How can a small helical protein grip a patch of loops where hydrophobic side chains sit among charged ones? This site on a Nudix hydrolase domain-containing protein from Clostridium poses that problem: a binder must cover the oily surface while giving nearby charges a partner or access to water. All structures and binding outcomes here are computed, and none has been measured.

Target sequence: MMNFTGCTLLIKDDFGNILVLKKKVKKGQKEIWSLLTQKIKGKESYEKCINKSVNKILKTIVFDLKQFNEYAIDSENNEGIKVYLGDLKGKFVLDKSYDEAKWINKNDLDGYEFDEIDKKIIVDYYNL

Starting minibinder, 79 residues: DPNETPLARLLRQMKAWYLAEGFPPSADPAEVLRQLREGLARILEGFSEEEREELRENEGAVIEFYYEKAMIRRARAQQ

The two are predicted to dock like this:
């Protein structure tokens, strides 16, 4: 039985776009983009975890939250994440913990570097 | 759900109402906006005064979200 230690939100719209966040990296390191991922604390629900993260990082609320899929992140420790889809209202304010937020579509993916799990999530979303 | 926040309850009720209302793609945009405002106001009557005050800052976002949904449907129907 997998232990879910985190949740990820894939933010999307009705036009085939997703919102991706540019992580802060140290000098000389490659630019890395990410989905919005948060570690689960205590017994809070995944949906509450996601809503808190959206409020903290984007200063907004999420609409139409829907479970999408589950992914293993550490098979040796039986760890996984739950992934949700959600929509934003049209405007947000990016927290200073990230360098940039950008809407991209499936044709843009090759121009952005993601870690392995986030890339798999995005590929699965577009390959449905 | 007894642990549901006022915001979560509002969003759940607004979504259910929006879907039930149906808003045809041909609907006049001004009428859609008016109906969304009326629907939201009616839903909020079921909330306490304290809850309504808490939710006031989000009312605009809720209206804008569903207005955009309706306008997307309208635009797609014109193609």

## Mutant 1: L7Q

L7, in the binder's first helix, rests against target I61. Would L7Q be expected to bind more weakly than the starting design, or more strongly?

Result: More strongly, most likely, and it is kept. Q7 still touches I61. Binder E68 and K69 now lie near target K89, while K69 loses its salt bridges to target D64 and D87. These contacts do not readily explain the gain.

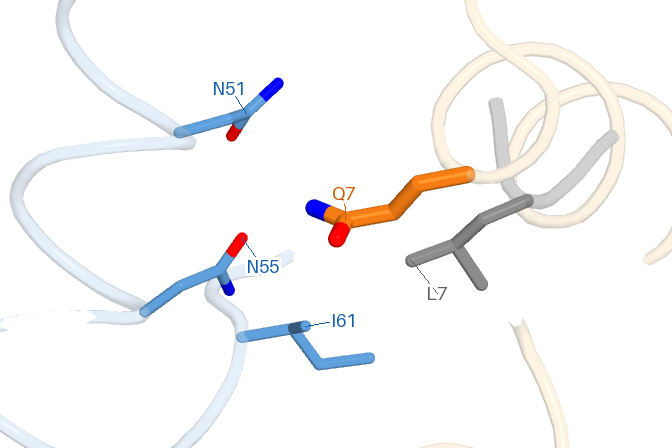
L7Q beside target N51, N55 and I61, with the old side chain gray, the new one orange and target residues blue. Only one of the repeated predictions is pictured each time, with dashes for its possible hydrogen bonds; the text counts only contacts that most of the models share.

## Mutant 2: K15H/N58F/V62M/F65W

Binder K15 forms a salt bridge with target D64. On helix 3, N58 touches target I61, V62 meets target F63, and F65 lies against target F63, D87 and K89. Does replacing all four favour or disfavour binding?

Result: It strongly disfavours predicted binding and is dropped. No reliable binding arrangement emerges. Larger side chains may crowd the patch, but no single mutation can be blamed.

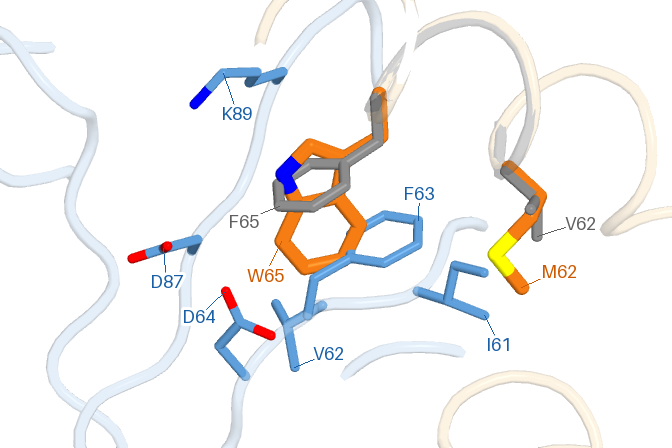
F65W and V62M laid onto the earlier pose, with target I61, V62, F63, D64, D87 and K89.

## Mutant 3: L19K/A61H

L19 on helix 1 has no lasting target contact, while A61 on helix 3 touches target I61. True or false: L19K/A61H makes a weaker binder.

Result: False; it is predicted to bind more strongly, and both mutations carry forward. H61 touches target T60 and I61 and hydrogen-bonds to T60 and the K59 backbone. Binder E64 gains a hydrogen bond to the target K91 backbone. K19 makes no steady contact, so histidine's polar reach is the likelier explanation, though it is not tested alone.

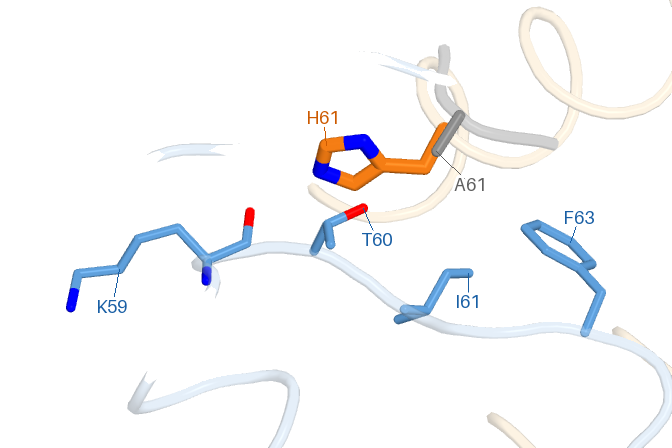
A61H with target K59, T60, I61 and F63.

## Mutant 4: K69E

K69 on helix 3 lies against target K89, bringing like charges together. Is K69E harmful or helpful to the complex?

Result: Very harmful in the prediction, so K69 stays. The mutant cannot be placed with confidence. Although glutamate could pair with K89, target D14 and D87 are also in this region and may repel it.

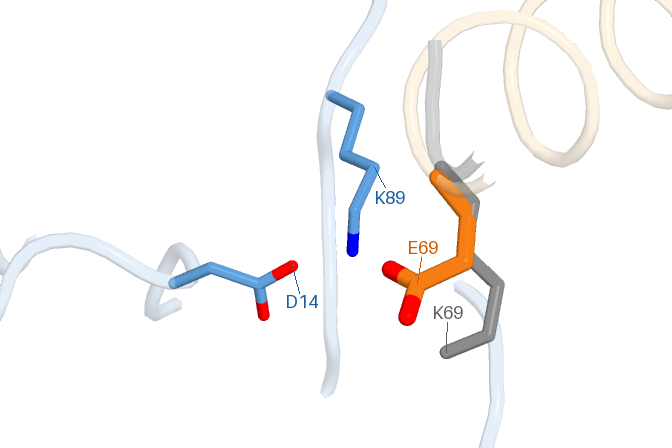
K69E laid onto the earlier pose, with target D14 and K89.

## Mutant 5: E64R

Binder E64 on helix 3 touches target G90 and hydrogen-bonds to the K91 backbone. With E64R, does the binder become less sticky toward the target?

Result: Yes, much less sticky as modelled, with no dependable pose, and E64 stays. Arginine probably cannot reproduce the backbone hydrogen bond, and it brings positive charge toward target K89 and K91.

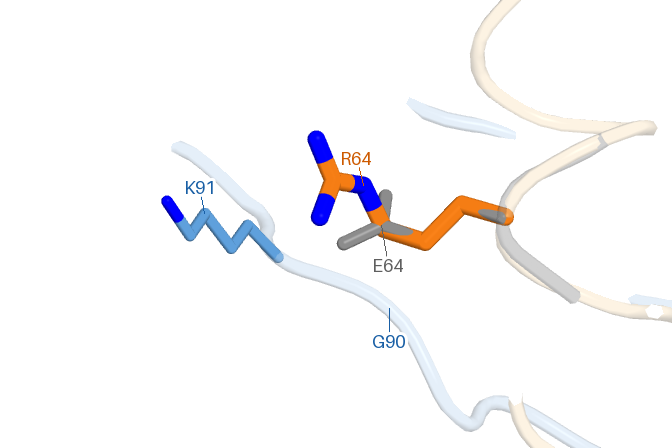
E64R laid onto the earlier pose, with target G90 and K91.

## Mutant 6: T5W/E64L/F65I/R76A

Binder loop residue T5 has no steady contact. On helix 3, E64 meets target G90 and K91, F65 covers target F63, D87 and K89, and R76 hydrogen-bonds to the target D14 backbone. Would this mutant bind more weakly than the best design so far, or more strongly?

Result: Far more weakly, the prediction says, and it is discarded. No convincing complex forms. Losing two hydrogen-bonding side chains and an aromatic ring may explain this, but their effects cannot be separated.

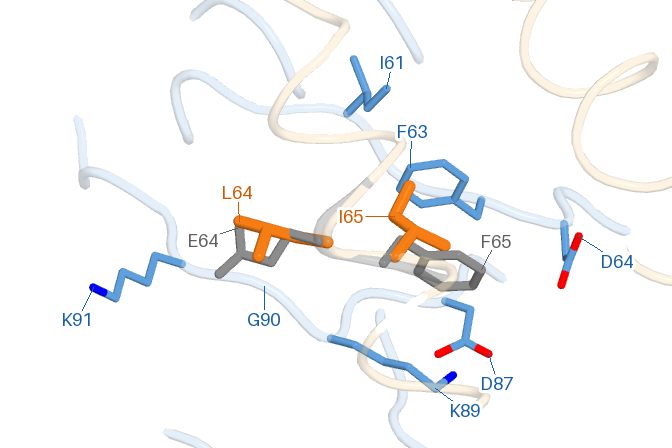
F65I and E64L laid onto the earlier pose, with target I61, F63, D64, D87, K89, G90 and K91.

## Mutant 7: R76H

R76, near the end of helix 3, reaches the backbone of target D14. Does R76H favour or disfavour binding?

Result: It greatly disfavours computed binding, so R76 stays. H76 has no steady target contact. Binder E68 and K69 leave target K89, although E68 gains a hydrogen bond to the target G90 backbone. Histidine is probably too short to reach D14.

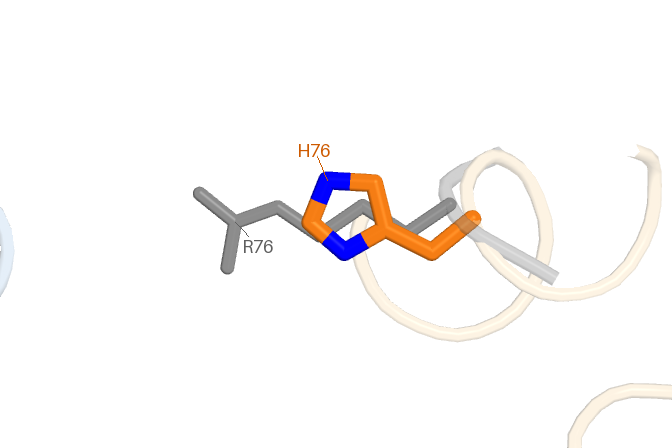
R76H, with the old binder laid onto the new pose and no target residue close enough to draw.

## Mutant 8: R42E/N58D/V62I/F65Y

R42 on helix 2 has no lasting contact. Binder N58 touches target I61, binder V62 and F65 share target F63, and F65 also meets target D87 and K89. True or false: these four mutations weaken binding.

Result: True; predicted binding is far weaker, and the set is dropped. The pose is too uncertain to reveal a cause. A new charge at binder position 58, against hydrophobic I61, is one possibility.

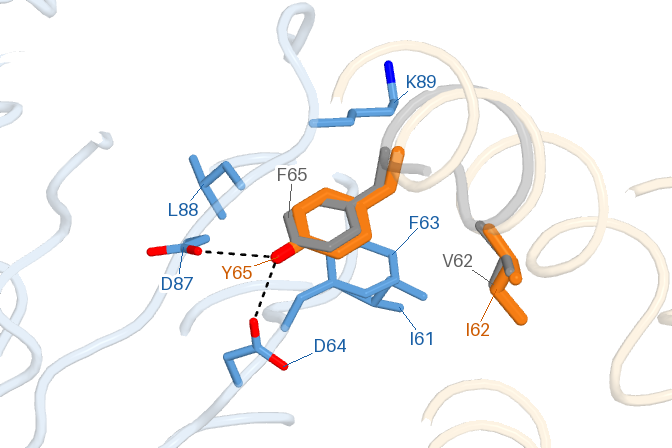
F65Y and V62I with target I61, F63, D64, D87, L88 and K89.

## Mutant 9: Q7Y

In the best design so far, Q7 on helix 1 only grazes target N51, N55 and I61. Is Q7Y harmful or helpful?

Result: Severely harmful as modelled, and it is not kept. The binder finds no trustworthy position, perhaps because a rigid ring needs more room than leucine or glutamine.

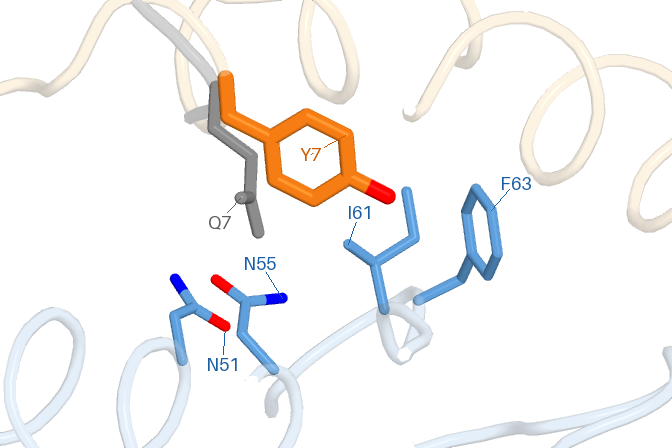
Q7Y laid onto the earlier pose, with target N51, N55, I61 and F63.

## Mutant 10: Q7L/A27M/V62I/F65Y

Binder Q7 makes only glancing contacts, and loop residue A27 has no steady partner. Binder V62 and F65 lean on target F63, with F65 also against target D87 and K89. Does this mutant become less sticky?

Result: No, it is predicted to be stickier, and all four mutations carry forward. L7 rests on target N51 and I61, I62 keeps F63, and Y65 adds a hydrogen bond to D87, while M27 has no steady contact. Closer packing may help, but no mutation is isolated. Since V62I/F65Y is tolerated here, suspicion in mutant 8 shifts toward R42E or N58D.

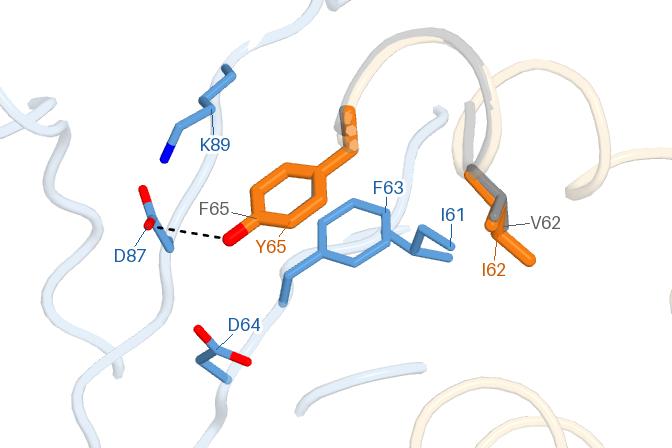
F65Y and V62I with target I61, F63, D64, D87 and K89.

## Mutant 11: Y65F

Y65 on helix 3 touches target F63, D87 and K89 and hydrogen-bonds to D87. Would Y65F bind more weakly or more strongly?

Result: Probably neither; predicted binding is roughly equal, and Y65 stays. F65 keeps the packing without the hydrogen bond, suggesting that the ring matters more than the hydroxyl.

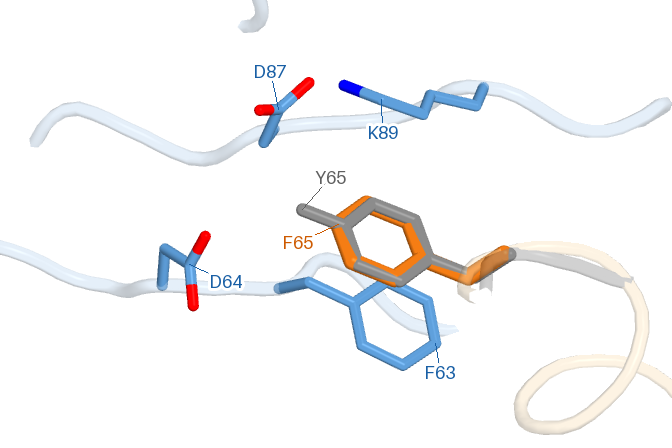
Y65F with target F63, D64, D87 and K89.

## Mutant 12: L11M

L11 on helix 1 sits against target F63. Does L11M favour or disfavour binding?

Result: It sharply disfavours modelled binding and is rejected. No reliable pose remains. Methionine is also hydrophobic, so the loss may reflect a need for leucine's particular branched shape.

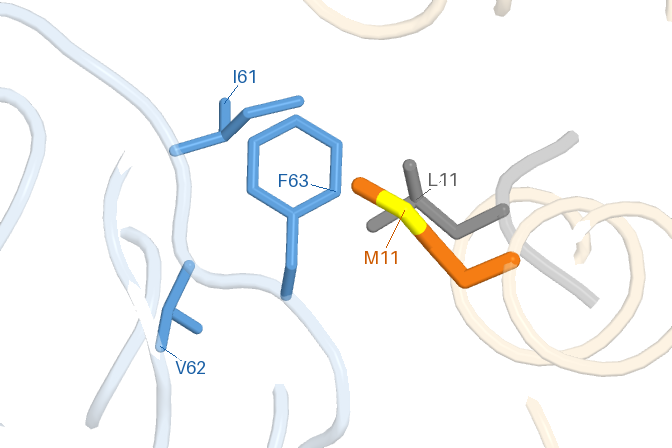
L11M with target I61, V62 and F63.

## Mutant 13: Y65M/R76K

On helix 3, Y65 covers target F63, D87 and K89, while R76 now only brushes target D14 and F15. True or false: Y65M/R76K makes a weaker binder.

Result: True; it is expected to be much weaker and is dropped. Its placement is uncertain. Losing the ring is a plausible cause, but R76K may contribute, given the earlier result for R76H.

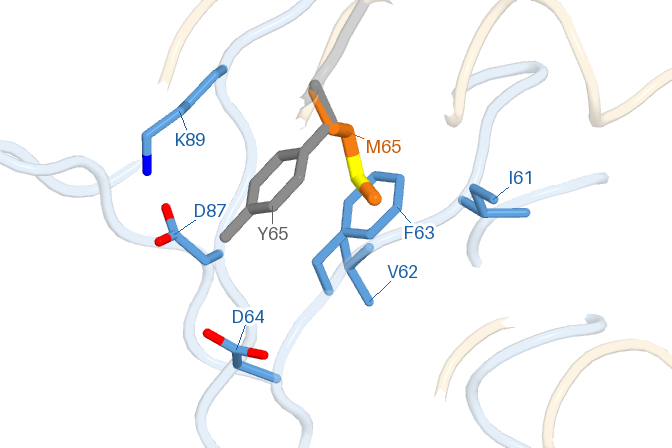
Y65M laid onto the earlier pose, with target I61, V62, F63, D64, D87 and K89.

## Mutant 14: L11P

Here proline replaces L11, the helix 1 partner of target F63. Is that harmful or helpful?

Result: Very harmful by prediction, so L11 stays. No credible complex appears. Proline offers less reach toward F63 and, lacking a backbone NH, probably disturbs the helix too.

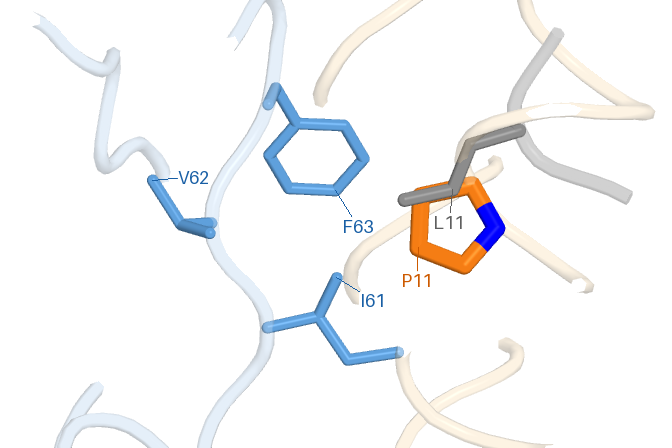
L11P with target I61, V62 and F63.

## Mutant 15: L11I/E21A/H61D/R73L

Binder L11 meets target F63, and H61 engages target K59, T60 and I61. E21 on helix 1 and R73 on helix 3 have no steady contacts. Does this mutant become less sticky?

Result: Yes, far less sticky as computed, and it is set aside. I11 only skims target I61, V62 and F63. D61 loses histidine's hydrogen bonds, and binder E64 lets go of target G90 and K91. New salt bridges, from D61 to target K89 and from K69 to target D14, apparently cannot compensate.

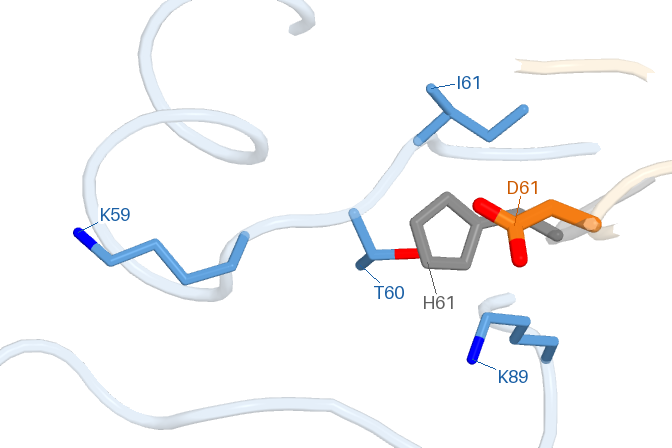
H61D with target K59, T60, I61 and K89.

## Mutant 16: K19L/H61A/I62V/Y65F

These mutations restore four starting residues. Binder K19 has no steady contact, H61 hydrogen-bonds to target K59 and T60, and I62 and Y65 press on target F63. Would this mutant bind more weakly or more strongly?

Result: Much more weakly, by prediction, and it is not kept. Binder A61 and V62 make only light contacts, and E64 loses its bond to target K91, although K69 gains salt bridges to target D14 and D87. Y65F alone is about neutral, so the other reversions probably matter more, with H61A a likely contributor.

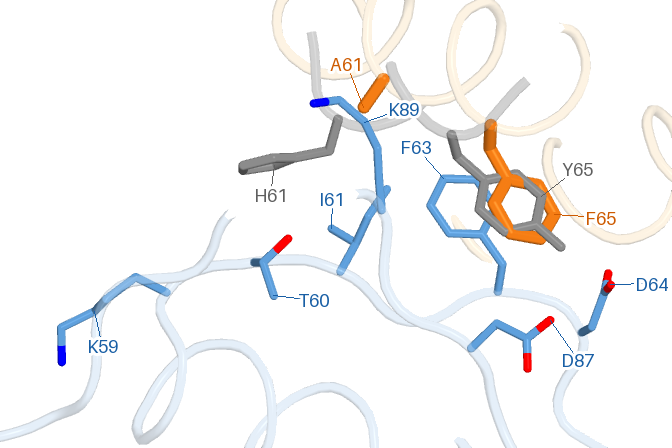
Y65F and H61A with target K59, T60, I61, F63, D64, D87 and K89.

## Which design comes out best?

Mutant 10 does, with far better predicted binding than the start. Its net changes are L19K/A27M/A61H/V62I/F65Y, since position 7 returns to leucine.

Final sequence: DPNETPLARLLRQMKAWYKAEGFPPSMDPAEVLRQLREGLARILEGFSEEEREELRENEGHIIEYYYEKAMIRRARAQQ

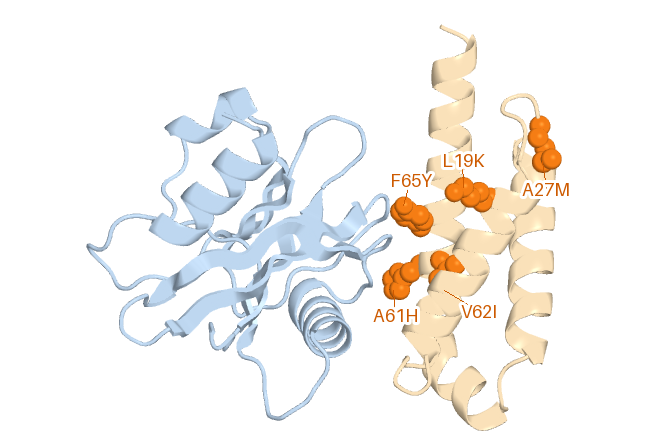
The final complex, with the target pale blue, the binder pale orange and side chains that differ from the start as orange spheres.

## What does this target want from a binder?

The predictions favour closely fitted hydrophobic cover for target I61 and F63, supplied by binder L7, L11, I62 and a phenylalanine or tyrosine at 65. Leucine fares best at 11, while position 7 also accepts glutamine.

Around that centre, they favour polar side chains that reach the target's loops: H61 for K59 and T60, and E64 for the K91 backbone. Binder N58 against target I61 and K15 paired with target D64 persist, though neither is tested alone. K69 and R76 are worth keeping, even though R76 ends with only light contact.

They disfavour tyrosine at binder position 7, methionine or proline at 11, charge reversal at 64 or 69, and histidine at 76. Mutants that gain salt bridges while losing close packing and backbone hydrogen bonds are also predicted to bind far more weakly.